# Side-chain replacements in a minibinder against an HTH cro/C1-type protein

The target was an HTH cro/C1-type domain-containing protein from Alphaproteobacteria, and the sequence used may be just one domain of it.

Target sequence: MKHPVDIHVGSRIRQRRWMTGVTQQQLAEKVGIKFQQIQKYETGMNRVSASRLWDIAEALDVTISFFFEGLDTEAATGEDAQRDFMTDREAMELIRSYYAIPEAQRRRLFELARVLSDVA

Starting binder, 72 residues: SRVERAARILAELVRDSGEYISPELARRILAFIFFALFPGAENDDGLVRMREEILEGFDRYLREWEEERRRQ

Structure prediction before any mutation:
């Protein structure tokens, strides 16, 4: 039976894993468990022990608190807490990298977004 | 194909940026764009597969280009 906190933690693991480009199998390998266990964590079907959550946080380069962000905000305000899918440091690094690359390469980022947005 | 075009653009960003965009940063950029364009994409099987196919093509382009450089 799924607990709401386990569902939230699982979705945060999936969001961070997805953001960093790590597959479920790659994360399982880094943590030393089966791929299917990662699947169950991400859906909230299995609870994640504290020690296992520590290993996952290290593998995904976040603190444990990342996985609990938005839990109390969901109770109070809702959806805005779900927009933070990278750390503040990573956001600043992305912005700095964007302005550090040549203009031609920055235009290629917009091309990529346009190619993907033609999905509709 | 759109998947192939996206994979090539992503790989060219890494190749042509000098040292500013690493392969790891490029993967994060792709995920960021997916989140911005398609909220909840991590739960849509089609979008998950599309991103995986783009990344497979991206890795292939980078490997081929690294092999080409070593021959020179």

The site combined an early target helix bearing R14, Q15, W18 and M19 with a later, largely hydrophobic surface that included F85, L94, I101, L109, L112 and L116. The binder's first helix lay along the later surface, its second spanned both regions, and its third sat by W18. All structures and changes in binding described here came from computation, with nothing measured.

Every replacement was made in the binder, and each variant was built from and compared with the best design so far.

## I21→T/A31→H

I21→T/A31→H reduced predicted binding, and the starting design was retained. Binder I21 had rested against target I101, and binder A31 against target M19. Both nonpolar contacts may have been ill suited to polar side chains, but the variant had no reliable pose to show which mattered.

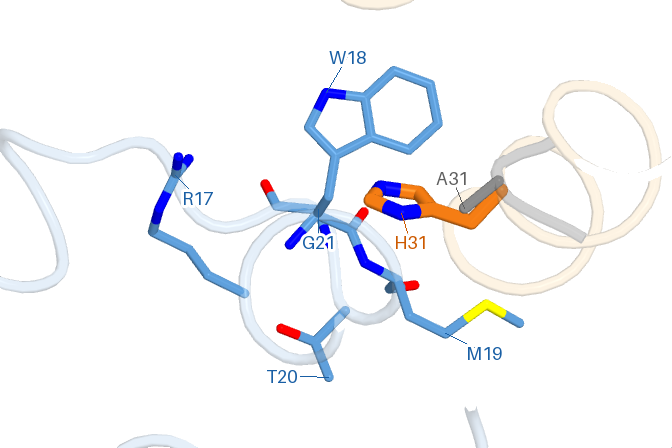
A31→H is laid onto the earlier design's pose near target W18 and M19, with the old side chain gray, the new one orange and target residues blue. Here and below, any dashes link polar atoms that lie close in one sampled model; a bond that most other predictions lack is treated as absent in the text.

## L25→V

With L25→V, predicted binding was essentially unchanged, and leucine stayed. Binder L25, in the second helix, had only grazed target L94 and S97, so shortening it may have cost little. The valine's placement was uncertain.

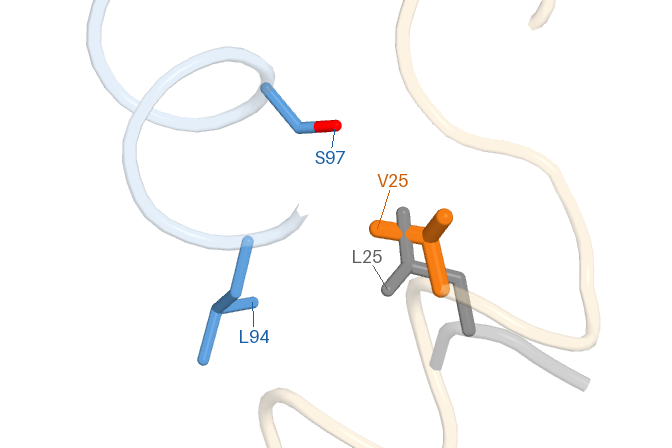
L25→V is shown with target L94 and S97.

## F35→M/R51→L

F35→M/R51→L improved predicted binding and became the best design so far. Binder M35 met the same target residues as the phenylalanine had: Q15, W18, M19 and F85. In the third helix, binder L51 stayed against target W18 but gave up the arginine's hydrogen bond to its backbone. A flexible methionine and a nonpolar leucine plausibly suited this patch, though their contributions could not be separated.

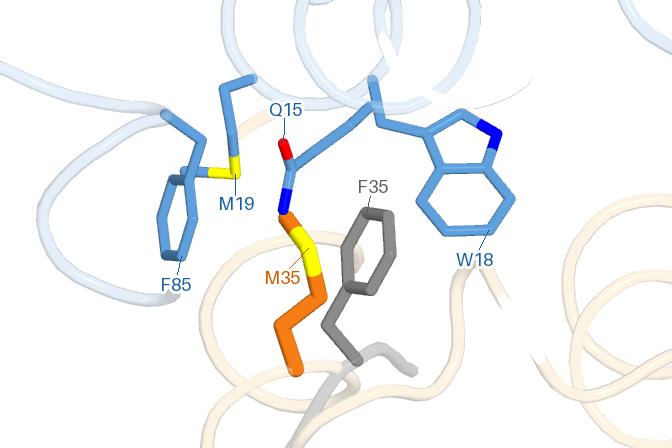
F35→M is shown among target Q15, W18, M19 and F85.

## L37→W

Predicted binding fell with L37→W, which was dropped. Binder L37, at the end of the second helix, had lain against target L116 and S117, whereas tryptophan reached only S117. The large ring apparently could not reproduce the leucine's hydrophobic fit with L116.

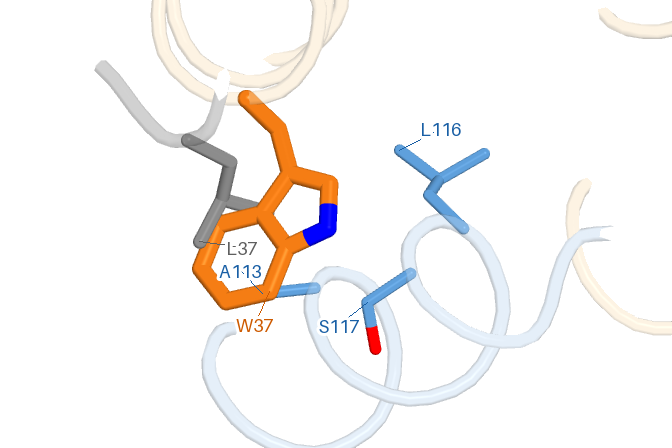
L37→W is shown beside target A113, L116 and S117.

## L51→F

L51→F improved predicted binding and was carried forward. Both side chains touched target W18, but phenylalanine offered a broad aromatic face that may have matched the indole better. Elsewhere, binder L13, A31 and I33 regained contact with target R108, M19 and L112, respectively.

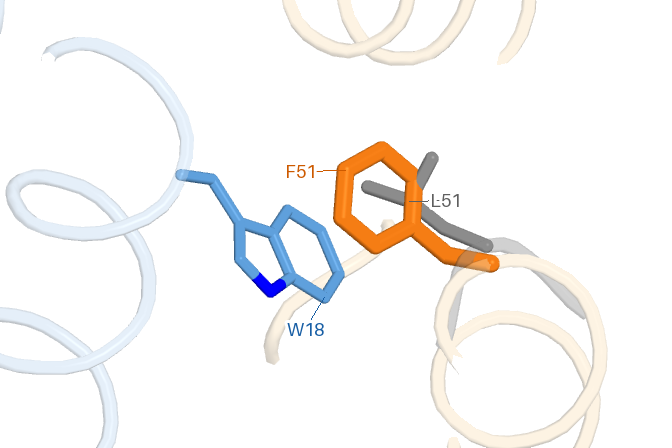
L51→F is shown next to target W18.

## L25→V/A36→R

L25→V/A36→R sharply reduced predicted binding and was discarded. Binder L25 had touched target S97, while binder A36 had no consistent partner, and no dependable pose emerged for the variant. Since L25→V alone had been neutral in an earlier design, suspicion fell on fitting a long, charged arginine into the second helix, although that replacement was never tested alone.

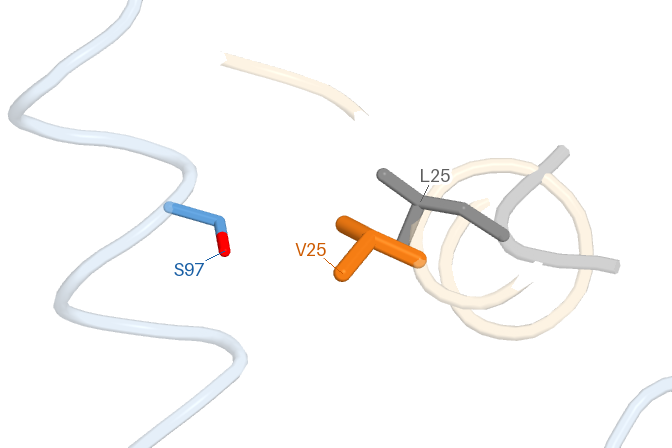
L25→V is shown near target S97.

## A31→T/F32→H

A large drop in predicted binding followed A31→T/F32→H, and neither was kept. Binder A31 had contacted target W18 and M19, and binder F32 had nestled among target M19, M86 and L94. The variant could not be placed with confidence. Adding polar groups to this greasy patch was a likely cost, and threonine also favors helices less than alanine does.

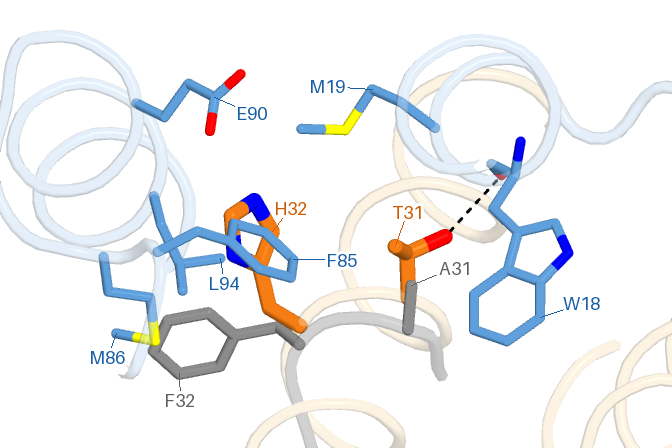
F32→H and A31→T are shown with target W18, M19, F85, M86, E90 and L94.

## E52→M

E52→M greatly reduced predicted binding, so glutamate remained. From the third helix, binder E52 had formed a salt bridge with target R17 and a hydrogen bond with target W18. Methionine could replace neither, and the pose became uncertain. Those bonds seemed to outweigh any repulsion between the glutamate and nearby target E42.

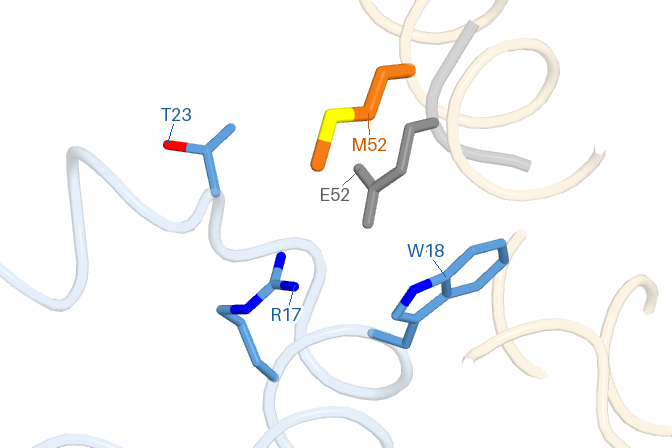
E52→M is shown with target R17, W18 and T23.

## A41→G

Predicted binding was much lower with A41→G, which was set aside. The methyl group of binder A41, in the loop after the second helix, had sat against target W18, which glycine scarcely reached. The loop may also have become more flexible. Farther away, binder R27 and R28 lost their hydrogen bonds to the backbone of target G21 and M19.

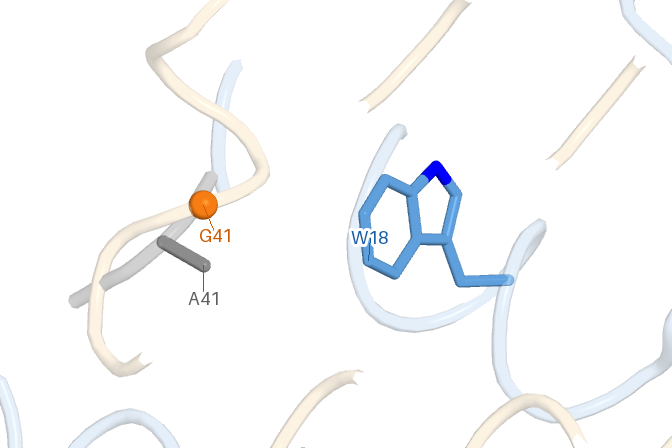
A41→G is shown beside target W18.

## I29→F/M35→R

I29→F/M35→R reduced predicted binding substantially and was not adopted. Binder F29 extended the isoleucine's contact with target L109 to L94, S97 and Y98. Binder R35 retained target M19 and F85 but lost Q15 and W18. Either a charge in that mostly nonpolar pocket or crowding by the new ring could have been responsible.

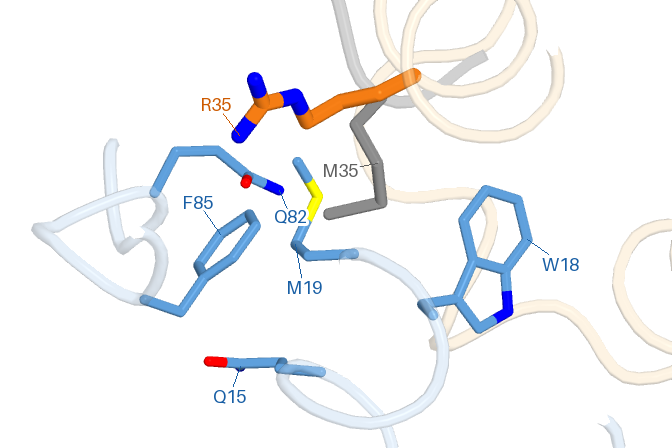
M35→R is shown with target Q15, W18, M19, Q82 and F85.

## I29→L

I29→L improved predicted binding, giving a new best design so far. Binder I29 had touched target L109, and leucine reached target L94 as well. Moving the branch point outward probably let a side chain of the same size bridge the two target leucines, while also suiting the binder's helix.

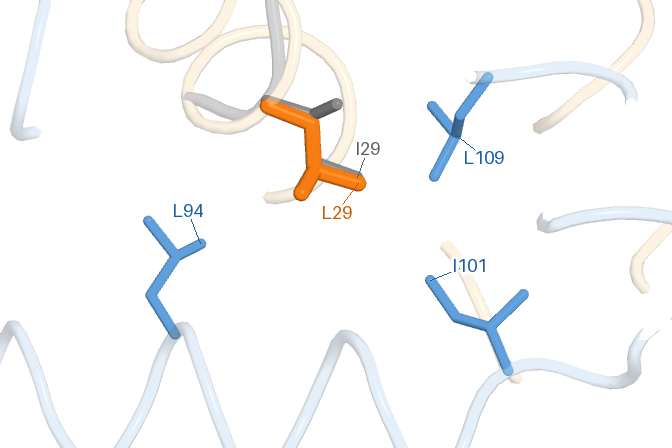
I29→L is shown among target L94, I101 and L109.

## V48→S

With V48→S, predicted binding dropped steeply, and valine was retained. Binder V48, in the third helix, had leaned on target R14 and W18. Serine lost R14 and only brushed W18, suggesting that a hydroxyl was a poor substitute for nonpolar surface beside the indole.

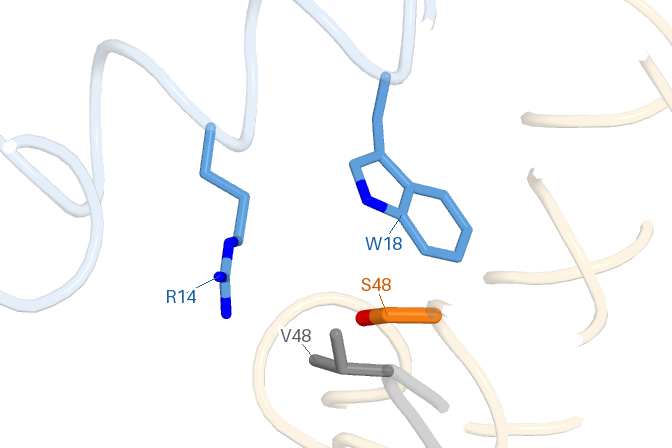
V48→S is shown with target R14 and W18.

## A11→L/I21→V

A11→L/I21→V improved predicted binding, and both were carried forward. Binder position 11, in the first helix, had no persistent target contact before or after, and binder V21 preserved the loop's contact with target I101. Binder E12 and S17 gained contacts with target R108 and Q105, hinting at a small shift, but the replaced residues' own contacts did not explain the gain.

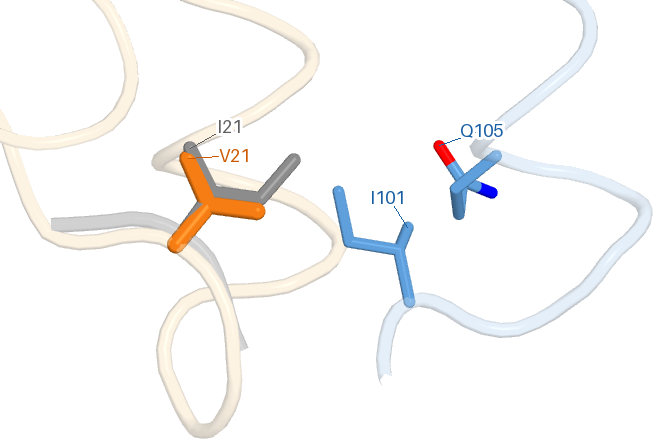
I21→V is shown near target I101 and Q105.

## A41→E/F51→R/E52→Q

A41→E/F51→R/E52→Q left predicted binding far weaker and was rejected. All three original residues had engaged target W18, and binder E52 had also paired with target R17. The variant put charges in place of two nonpolar contacts and neutralized the salt-bridging glutamate. With no trustworthy pose, the loss could not be assigned to any one replacement.

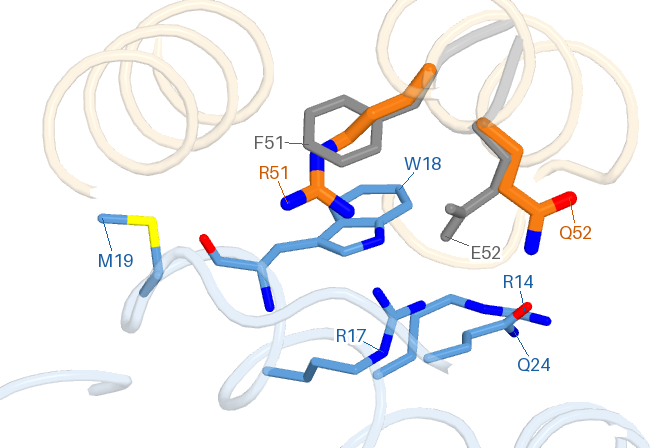
E52→Q and F51→R are laid onto the earlier design's pose, with target R14, R17, W18, M19 and Q24.

## L10→W/E42→M

Predicted binding declined markedly with L10→W/E42→M, and neither was retained. Binder L10 had only skimmed target L112, whereas tryptophan contacted both L109 and L112. Binder M42 stayed against target R14, Q15 and W18 but lacked the glutamate's hydrogen bonds to R14 and Q15 and its salt bridge with R83. Losing these may have been costly, though the tryptophan could also have displaced the first helix, which lost contacts with target R108.

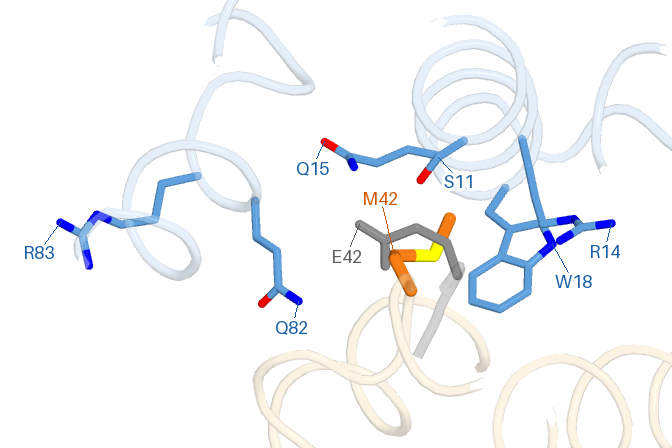
E42→M is shown with target S11, R14, Q15, W18, Q82 and R83.

## F51→A

F51→A reduced predicted binding, so phenylalanine stayed. Alanine still touched target W18, but presumably covered much less of it, and binder A41 lost its own contact with that residue. This agreed with the earlier advantage of phenylalanine over leucine here.

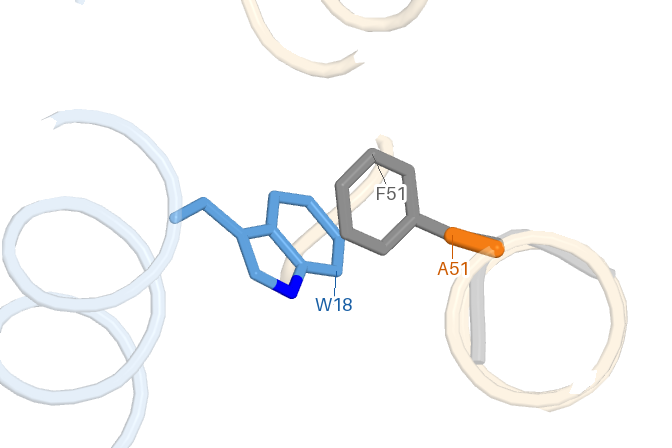
F51→A is shown next to target W18.

## E12→D/L30→A/V48→A

E12→D/L30→A/V48→A improved predicted binding and became the best design so far. Binder D12 maintained the salt bridge with target R108, binder A30 largely withdrew from target L112, and binder A48 still met target R14 and W18. Smaller side chains may have let the helices settle better, but the contacts singled out no cause. Compared with serine, alanine suggested that position 48 could be small provided it was nonpolar.

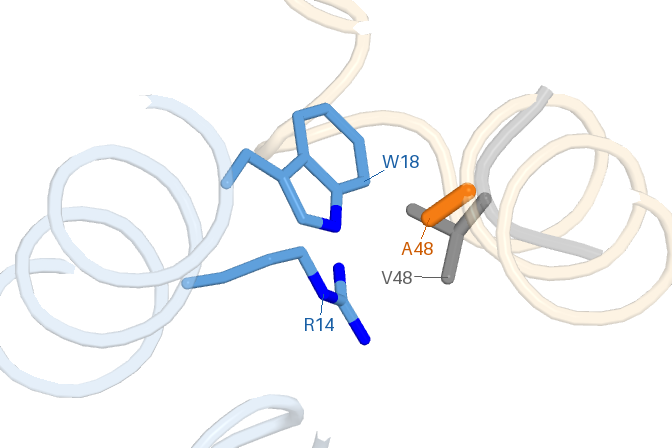
V48→A is shown with target R14 and W18.

## D12→E/E42→D

D12→E/E42→D caused a large reduction in predicted binding and was not kept. Binder position 12 paired with target R108 in either form. Binder D42 preserved a backbone hydrogen bond with target R14 and still touched Q15, but lost the hydrogen bond to Q15 and the packing against S11 and R14. Aspartate's shorter reach was the likelier cause, although the two replacements were not separated.

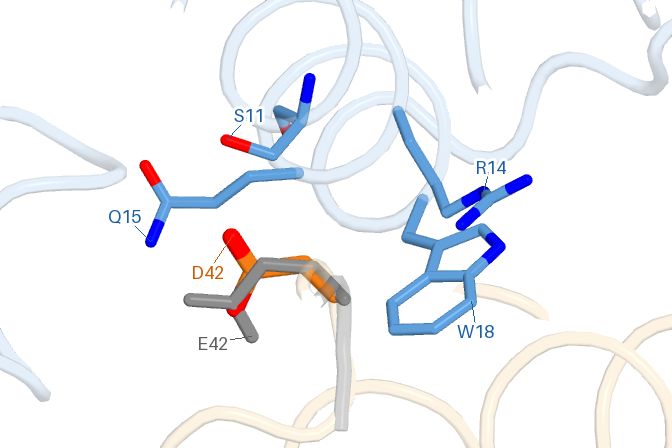
E42→D is shown with target S11, R14, Q15 and W18.

## R28→L

Under R28→L, predicted binding fell heavily, and arginine was retained. Binder R28, in the second helix, had hydrogen-bonded to the backbone of target M19, formed a salt bridge with E93 and lain against T20 and L94. Leucine could supply neither polar link between the two target regions, which may be why no convincing pose was found.

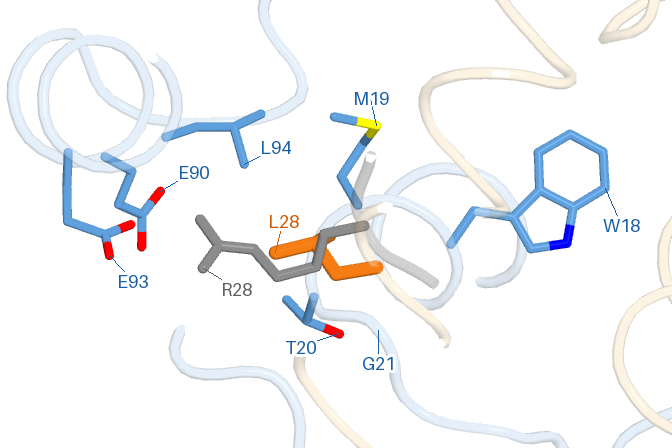
R28→L is laid onto the earlier design's pose near target M19, T20, E93 and L94.

## The final design and the target's preferences

The best design overall carried A11→L/E12→D/I21→V/I29→L/L30→A/F35→M/V48→A/R51→F. Its predicted binding was far better than that of the start, and its interface was modelled with confidence.

Final binder: SRVERAARILLDLVRDSGEYVSPELARRLAAFIFMALFPGAENDDGLARMFEEILEGFDRYLREWEEERRRQ

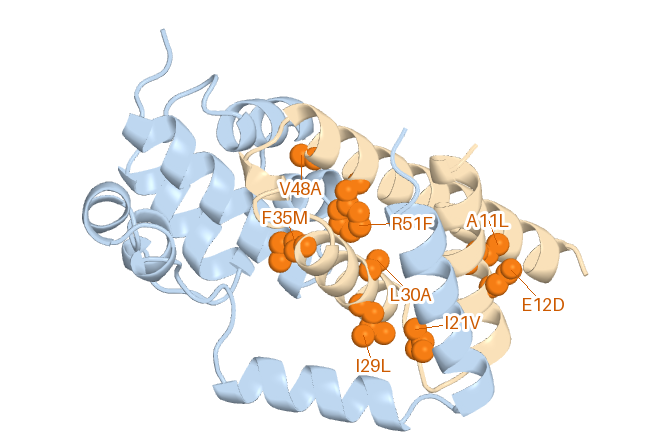
The whole final complex is shown with the target pale blue, the binder pale orange and side chains that differ from the start as orange spheres.

The predictions favored surrounding target W18 with nonpolar binder side chains: an aromatic at 51, small residues at 41 and 48, and, on evidence from combined replacements, alanine at 31 and methionine at 35. Binder F32 covered neighboring target M19. On the later surface, they favored leucine at binder 29 between target L94 and L109, leucine at 37 against L116, and an aliphatic residue at 21 against I101.

Around this core, the predictions favored charged binder residues able to reach specific partners: R28 for target E93 and the M19 backbone, E52 for R17 and W18, probably E42 for R14 and Q15, and an acid at 12 for R108. They argued against making binder 28 or 52 hydrophobic, stripping back 41 or 51, and placing serine at 48 or tryptophan at 37. Less directly, they also disfavored polar or charged replacements at binder 31, 32, 35 and 36, and shortening or neutralizing binder E42.